# Editing a nanobody against nitrate reductase

The target is nitrate reductase from a Rhodospirillaceae bacterium, possibly a single domain of it.

Target sequence: MFSNPKKQNADHTNRVKALVRDIWGIDEGVVIMVSELKCYEDGCPELETVVVLMDEGAQPKTIKINKCLSEIDVKTISSHCPA

Starting nanobody, numbered sequentially along the chain: QVQLVESGGGLVQAGDSLRLSCAASGRTSSTLADGWFRQALGKEREFVAVIFWRGGITYYTDSVKGRFTISRDNAKNTVYLQMNSLKPEDTAVYYCARARRRPGFNPEITSLYDYWGQGTQVTVSS

Here is the predicted structure of the unmutated complex.
């Protein structure tokens, strides 16, 4: 687990939210939540990033990215655009 | 309708710097990003850099990272590409491009950009 001060994690979280909104073309009314979680699956001791899109009246859409927050860049977000 | 015009190209020596400008005119609705591409003789147009309008996030192709800087002057509606430590491999026609907001964007893909300039030649001699 990558343990950072609250400010450093907030900066990475905000950067990822901005990239998601711009690159995936997410409407202003959709809430974007970004979390970094420890992976507990067998053979997966890595950190992962979970993006949740919460649109009014729709089921939340969850996208998992097998990278920690600090490793996420434009290329990562472009390659994970949901269908 | 948006028109993009590049300027600032020229002939320089390896190690020199150049600054390219891309002046935009006309109405732009829902601008997402501005980018620079380049095309060397006999090659396909390739991605160089992008700046996203809303948050100012930038992204670069690996071969120019640390040497090139994309920036934007909102007052002048102009996007710049500062090119430092130029190499002969940087020789190309440089194009600016603008993308409108869309439901899925990859800055490296030329077909996702809606407006293109006519290009400016940059030649770097060894």

Every structure and outcome here is computed, and none has been measured.

## 1. Arg54→Asp and Tyr59→Met

Both edits fall in the binder's CDR2 loop. Arg54 forms salt bridges with target Asp22 and Glu28 and lies against the like-charged Arg21, while Tyr59 rests on target Val74.

By the score, this design is far inferior to the start, which remains the running best. No reliable pose emerges. Aspartate may be repelled by the two target acids, although the loss of tyrosine could also be responsible.

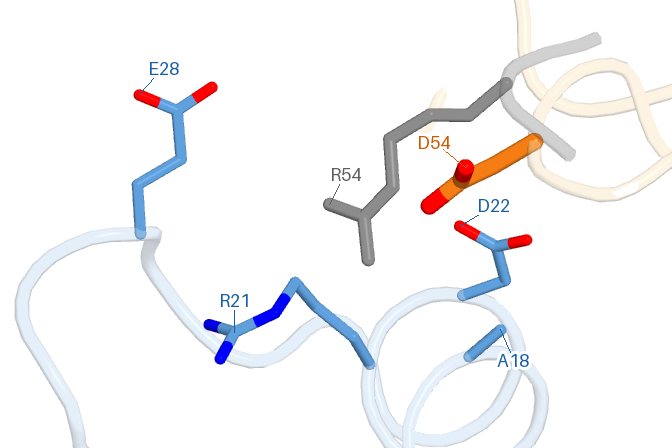
Arg54→Asp near target Arg21, Asp22 and Glu28, with the old side chain gray, the new one orange and target residues blue. Only one of the repeated predictions is pictured each time, with dashes for its possible hydrogen bonds; a bond that most other predictions lack is treated as absent in the text.

## 2. Ile57→Val and Tyr59→Gly

In CDR2, Ile57 packs against target Leu19, and Tyr59 against target Val74.

The pair is inferior by the score and is dropped. The model cannot place the binder with confidence. Both edits shrink side chains, probably leaving less surface to cover these hydrophobic helix residues.

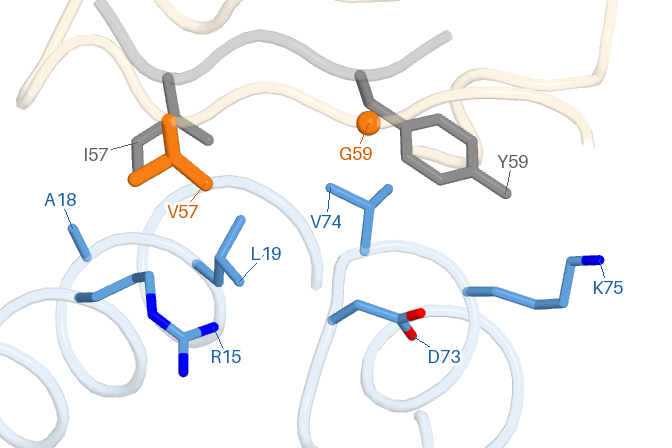
Ile57→Val and Tyr59→Gly near target Leu19 and Val74.

## 3. Tyr59→Arg

Only Tyr59, the binder's ring on target Val74, changes here.

The result is far inferior by the score, has no dependable pose and is discarded. This single edit shows that position 59 matters. A flexible, charged chain is probably a poor substitute for a flat ring against valine.

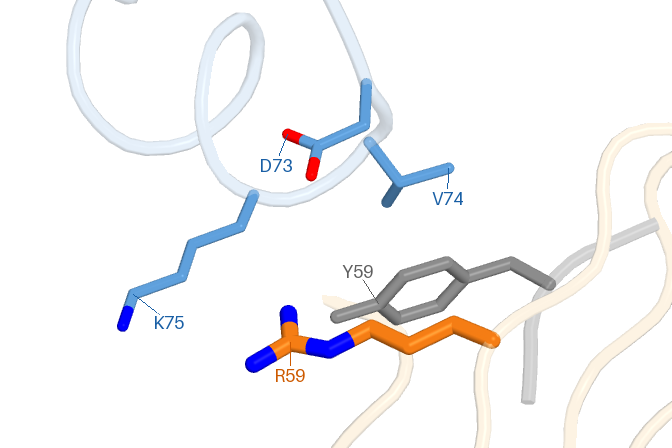
Tyr59→Arg beside target Asp73, Val74 and Lys75.

## 4. Arg54→Ser and Ile57→Pro

Arg54 pairs with target Asp22 and Glu28, and its CDR2 neighbor Ile57 covers target Leu19.

The score rates this design inferior, so the running best stands. Its pose is uncertain. Serine cannot form salt bridges, and proline restricts the backbone, so either edit could unsettle the loop.

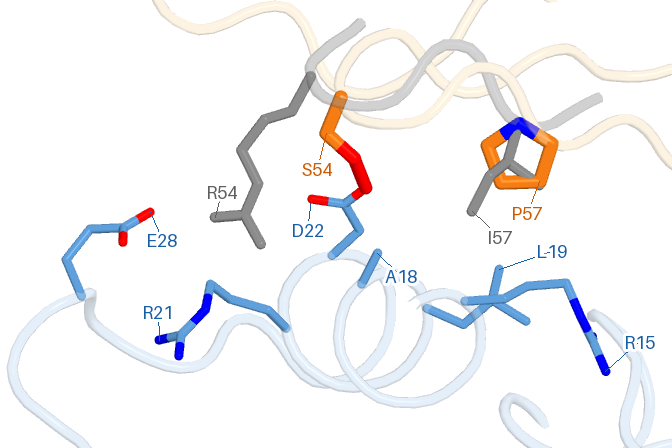
Arg54→Ser and Ile57→Pro near target Leu19, Asp22 and Glu28.

## 5. Arg54→Gly and Arg101→Val

Arg54 in CDR2 and Arg101 in CDR3 both form salt bridges with target Asp22, and Arg54 also reaches target Glu28.

This combination is inferior by the score and is set aside. No convincing complex is predicted, plausibly because the acidic patch loses two positive partners at once.

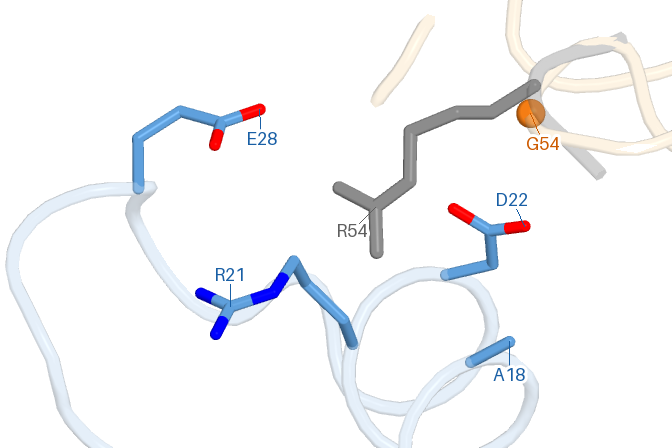
Arg54→Gly, laid onto the earlier pose, near target Asp22 and Glu28.

## 6. Glu108→Phe

Glu108, in CDR3, has no steady contact with the target.

The design is superior by the score and becomes the running best. Phe108 packs against target Lys75, and binder Tyr59 gains contact with target Asp73. Lysine has a long hydrocarbon stem beneath its charge, and covering that stem with a ring probably extends the interface.

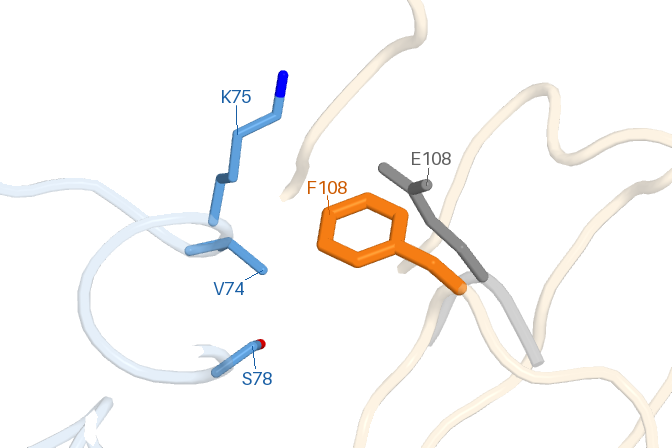
Glu108→Phe beside target Val74, Lys75 and Ser78.

## 7. Ser30→Asn and Ala99→Val

Neither Ser30 in CDR1 nor Ala99 in CDR3 touches the target consistently.

Together the edits are superior by the score, and both join Phe108 in the running best. Neither new residue makes a steady target contact, so the contacts do not explain the gain. An effect on loop shape is possible.

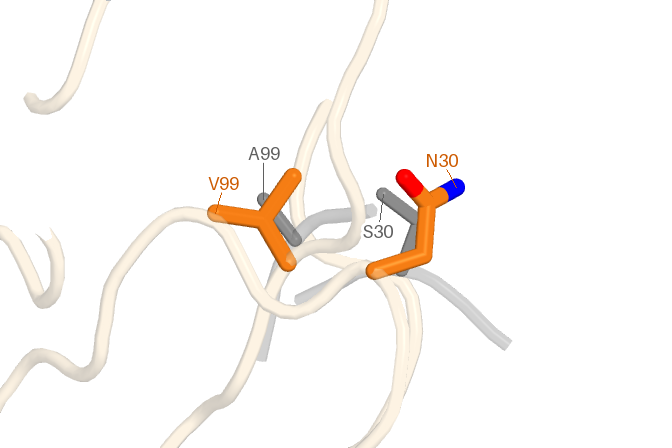
Ser30→Asn and Ala99→Val, with no target residue close enough to draw.

## 8. Pro103→Leu and Gly104→Ser

In CDR3, Pro103 grazes target Trp24 and Gly25, while Gly104 brushes target Ile23 and Trp24.

This design is far inferior by the score and is not kept. It yields no trustworthy pose. Proline's rigidity and glycine's unusual backbone freedom often shape turns, so these residues may matter more than their light contacts suggest.

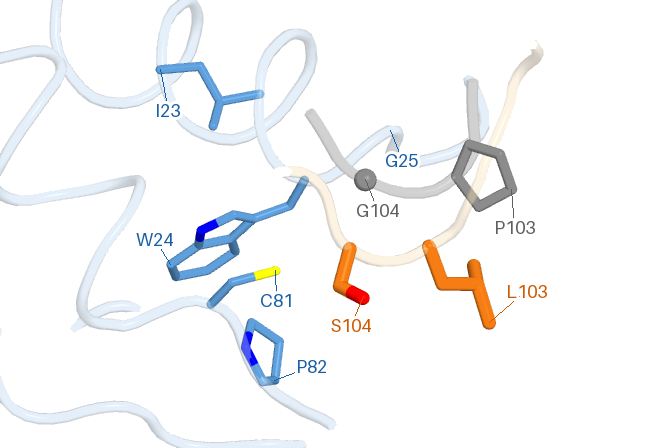
Pro103→Leu and Gly104→Ser near target Ile23, Trp24 and Gly25.

## 9. Arg101→Ser and Pro103→Met

In the running best, CDR3's Arg101 only skims target Glu28, and Pro103 lightly touches target Trp24 and Gly25.

By the score the pair is inferior, and it goes no further. Ser101 has no steady contact, and Met103 just reaches target Gly25. Binder Arg54 and Phe108 gain packing on target Ala18 and Val74, respectively, so added contacts alone do not guarantee improvement.

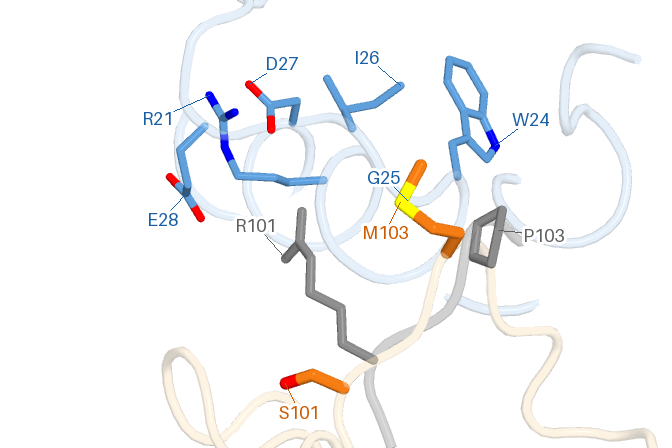
Arg101→Ser and Pro103→Met near target Trp24, Gly25 and Glu28.

## 10. Tyr59→Ile and Phe105→Leu

Tyr59 lies against target Asp73 and Val74. In CDR3, Phe105 makes a backbone-to-backbone hydrogen bond with target Ile23.

The design proves far inferior by the score and is dropped, with no reliable placement on the target. Both replacements are hydrophobic, which suggests that at least one position needs the size or shape of a ring.

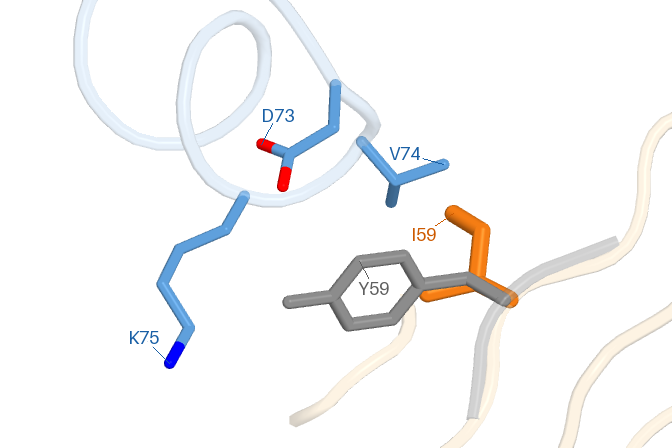
Tyr59→Ile, laid onto the earlier pose, beside target Asp73, Val74 and Lys75.

## 11. Phe52→Tyr and Pro103→Val

Phe52 in CDR2 nestles among target Leu19, Asp22, Ile23 and Val74. Pro103 sits at the fringe, by target Trp24 and Gly25.

The score finds this design far inferior, leaving the running best unchanged. The pose is unresolved. An added hydroxyl may fit poorly in the largely hydrophobic site, though losing proline could also contribute.

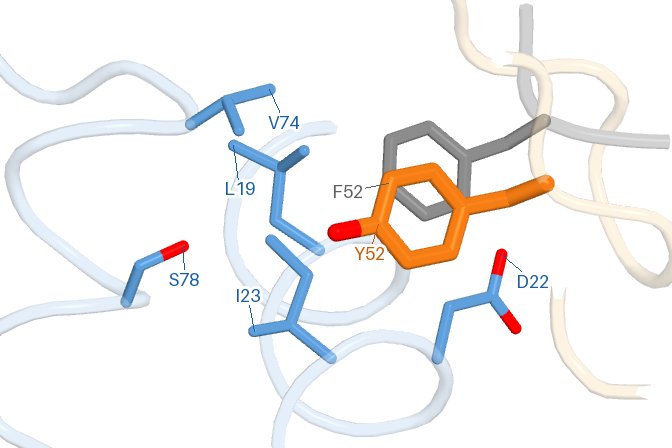
Phe52→Tyr among target Leu19, Asp22, Ile23 and Val74.

## 12. Gly104→Leu and Phe105→Trp

Both CDR3 residues grow. Gly104 brushes target Ile23 and Trp24, and Phe105 hydrogen-bonds to target Ile23 through the backbone.

The outcome is far inferior by the score, and neither edit is retained. Yet Leu104 packs on target Cys81, Trp105 keeps the hydrogen bond and packs on target Ile23, and binder Phe108 reaches target Val74. These contacts do not account for the drop, though strain from replacing glycine might.

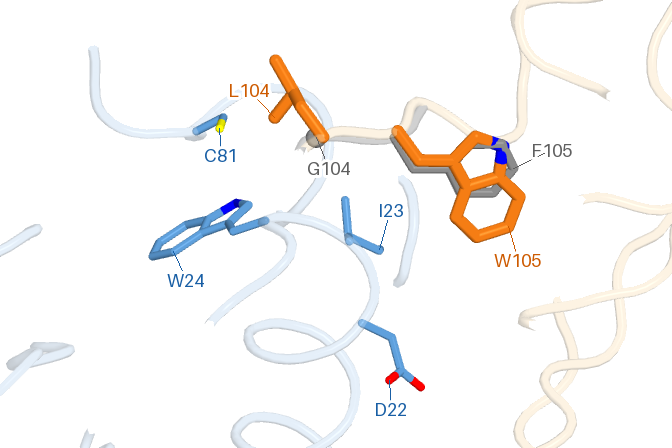
Gly104→Leu and Phe105→Trp near target Ile23, Trp24 and Cys81.

## 13. Phe52→Trp and Arg101→Gly

Phe52 contacts target Leu19, Asp22, Ile23 and Val74, while Arg101 grazes target Glu28.

This design is inferior by the score and is set aside. The pose shifts: Trp52 hydrogen-bonds to the backbone of target Ile23 and packs on target Ile23, Val74 and Ser78, while Gly101 has no steady contact. Binder Arg54 gains a hydrogen bond to the backbone of target Ile26, and binder Ile57 meets target Asp22 and Ile23.

In exchange, binder Leu32 leaves target Asp22, binder Tyr59 leaves target Asp73, and binder Phe105 loses its backbone bond. The larger ring may be pushing the binder out of register.

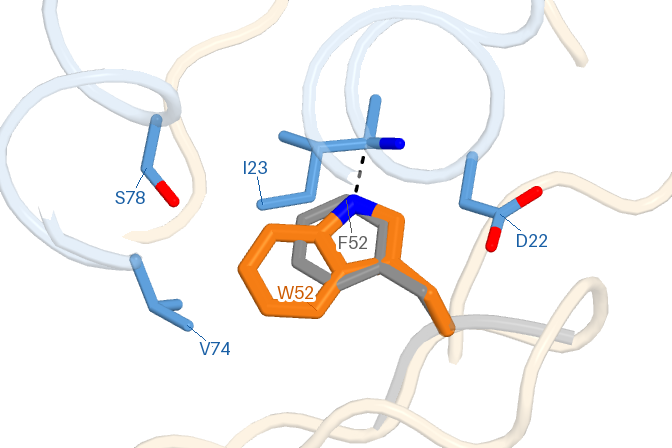
Phe52→Trp near target Ile23, Val74 and Ser78, with the old binder laid onto the new pose.

## 14. Ile57→Leu and Arg101→Gln

Ile57 packs against target Arg15 and Leu19, and Arg101 lightly touches target Glu28.

By the score, the design is far inferior, and it is discarded. No dependable pose is found. Leucine has isoleucine's size but branches differently, and glutamine lacks arginine's charge, so shape or charge could be the cause.

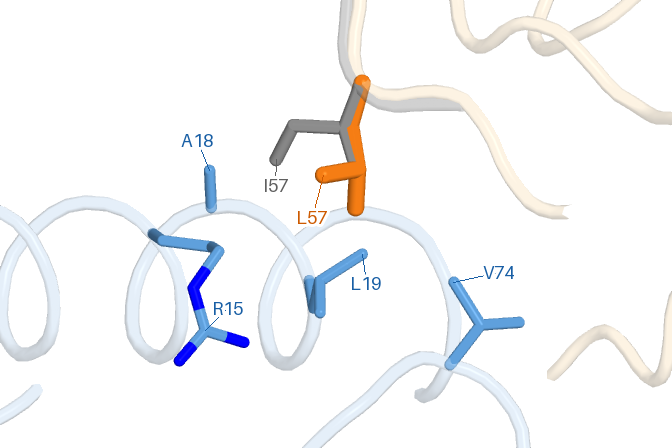
Ile57→Leu, laid onto the earlier pose, near target Arg15 and Leu19.

## 15. Leu32→Asp and Phe52→Met

Leu32 in CDR1 rests on target Asp22, which Phe52 also contacts, along with target Leu19, Ile23 and Val74.

The pair is far inferior by the score and is dropped, with its placement left uncertain. Asp32 would put one negative charge beside another, and methionine may fill the hydrophobic site less well than a ring.

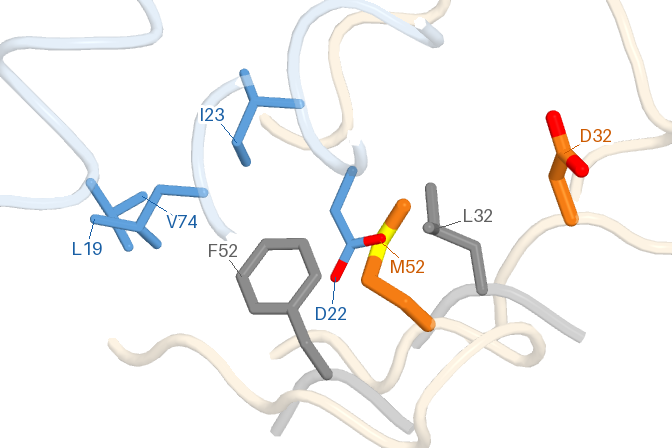
Leu32→Asp and Phe52→Met near target Leu19, Asp22, Ile23 and Val74.

## 16. Leu32→Asn and Phe105→Val

Leu32 packs against target Asp22, and Phe105 shares a backbone hydrogen bond with target Ile23.

The running best stays, since this design is far inferior by the score. It has no reliable pose. Both edits remove hydrophobic surface, which may be needed to seat the loops against this helix.

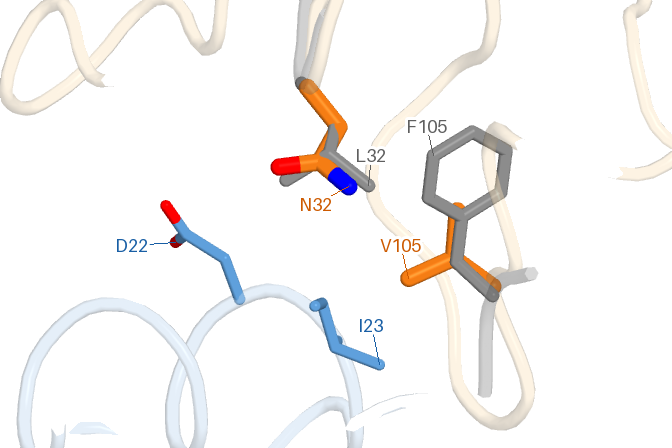
Leu32→Asn and Phe105→Val, laid onto the earlier pose, beside target Asp22 and Ile23.

## 17. Pro103→Ser and Phe108→Arg

In CDR3, Pro103 skims target Trp24 and Gly25, and Phe108 covers target Lys75.

The score marks this design as far inferior, and it is not carried forward. Ser103 keeps the light contacts, but Arg108 has no steady partner, and binder Tyr59 loses target Asp73. The gains of design 6 are undone, perhaps because arginine is repelled by the lysine, although the proline edit may share responsibility.

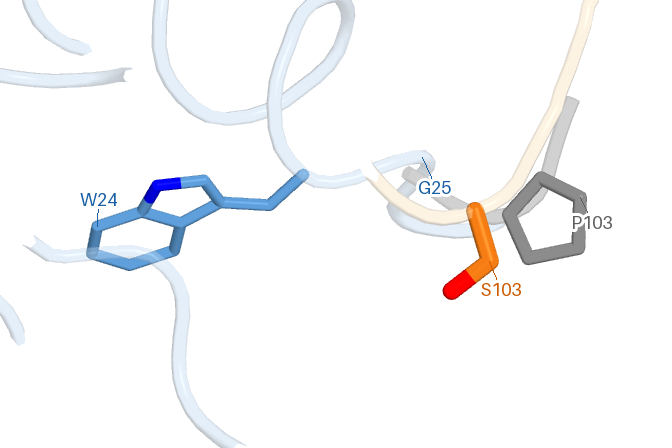
Pro103→Ser near target Trp24 and Gly25.

## 18. Leu32→Ile and Phe105→Tyr

Leu32 in CDR1 lies on target Asp22, and the backbone of Phe105 in CDR3 bonds to that of target Ile23.

This design is superior by the score and takes over as the running best. Ile32 still packs on target Asp22, Tyr105 keeps the hydrogen bond while packing on target Ile23, and binder Arg54 gains target Ala18. Preserving side-chain character while adjusting shape may improve the fit, but neither edit can be credited alone.

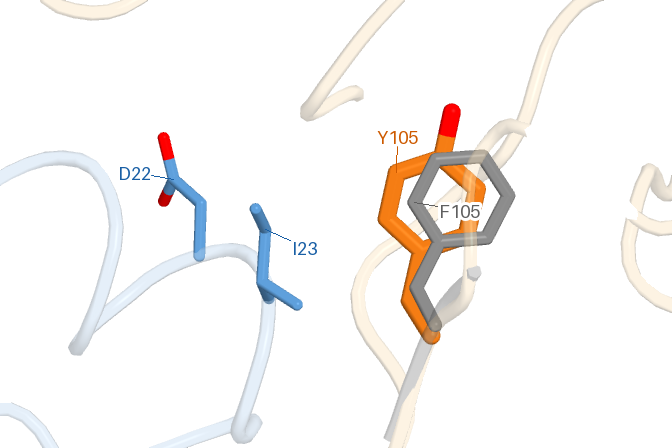
Phe105→Tyr beside target Asp22 and Ile23.

## 19. Ile32→Leu and Tyr105→Ser

Ile32 packs on target Asp22, while Tyr105 both packs on target Ile23 and bonds to its backbone.

The design is far inferior by the score and is dropped. The model finds no convincing pose. Leu32 was compatible with earlier poses, so the lost ring is the likelier cause, though this pair does not isolate it.

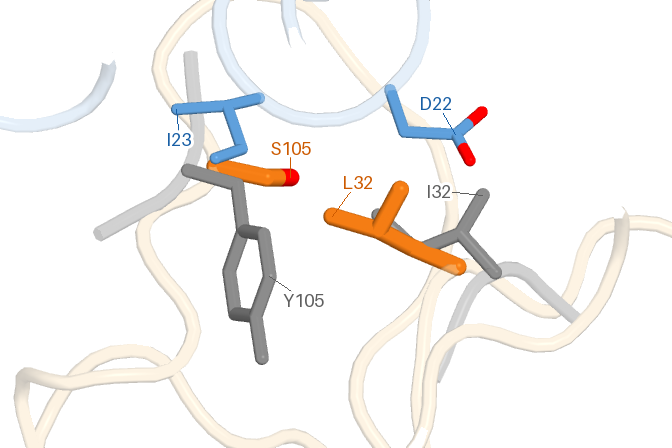
Ile32→Leu and Tyr105→Ser, laid onto the earlier pose, beside target Asp22 and Ile23.

## What the predictions favor

The overall best is design 18, which carries Ser30→Asn, Leu32→Ile, Ala99→Val, Phe105→Tyr and Glu108→Phe. It is far superior to the start by the score, and its interface is predicted with confidence.

Final sequence: QVQLVESGGGLVQAGDSLRLSCAASGRTSNTIADGWFRQALGKEREFVAVIFWRGGITYYTDSVKGRFTISRDNAKNTVYLQMNSLKPEDTAVYYCARVRRRPGYNPFITSLYDYWGQGTQVTVSS

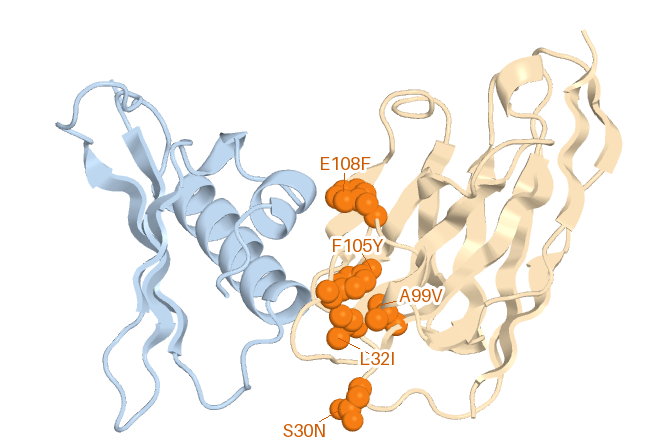
The final complex, with the target pale blue, the binder pale orange and the changed side chains as orange spheres.

The predictions favor hydrophobic and aromatic cover for the target's helices. Binder Phe52 sits among target Leu19, Asp22, Ile23 and Val74, with binder Ile57 on target Arg15 and Leu19 and binder Ile32 on target Asp22. Binder Tyr105 packs on and hydrogen-bonds to target Ile23. Binder Tyr59, Pro107 and Phe108 together cover target Asp73 through Lys75, and single edits support the rings at 59 and 108.

They also favor keeping binder Arg54, which pairs with target Asp22 and Glu28, and binder Arg101, which finally hydrogen-bonds to the backbone of target Ile26. Evidence for these and most other positions comes from paired edits and is less certain.

The changes to avoid, by these predictions, are acids facing target Asp22, polar residues at binder position 32, non-aromatic residues at 59 and 105, arginine at 108, and replacements of binder Phe52, Ile57, Pro103 or Gly104.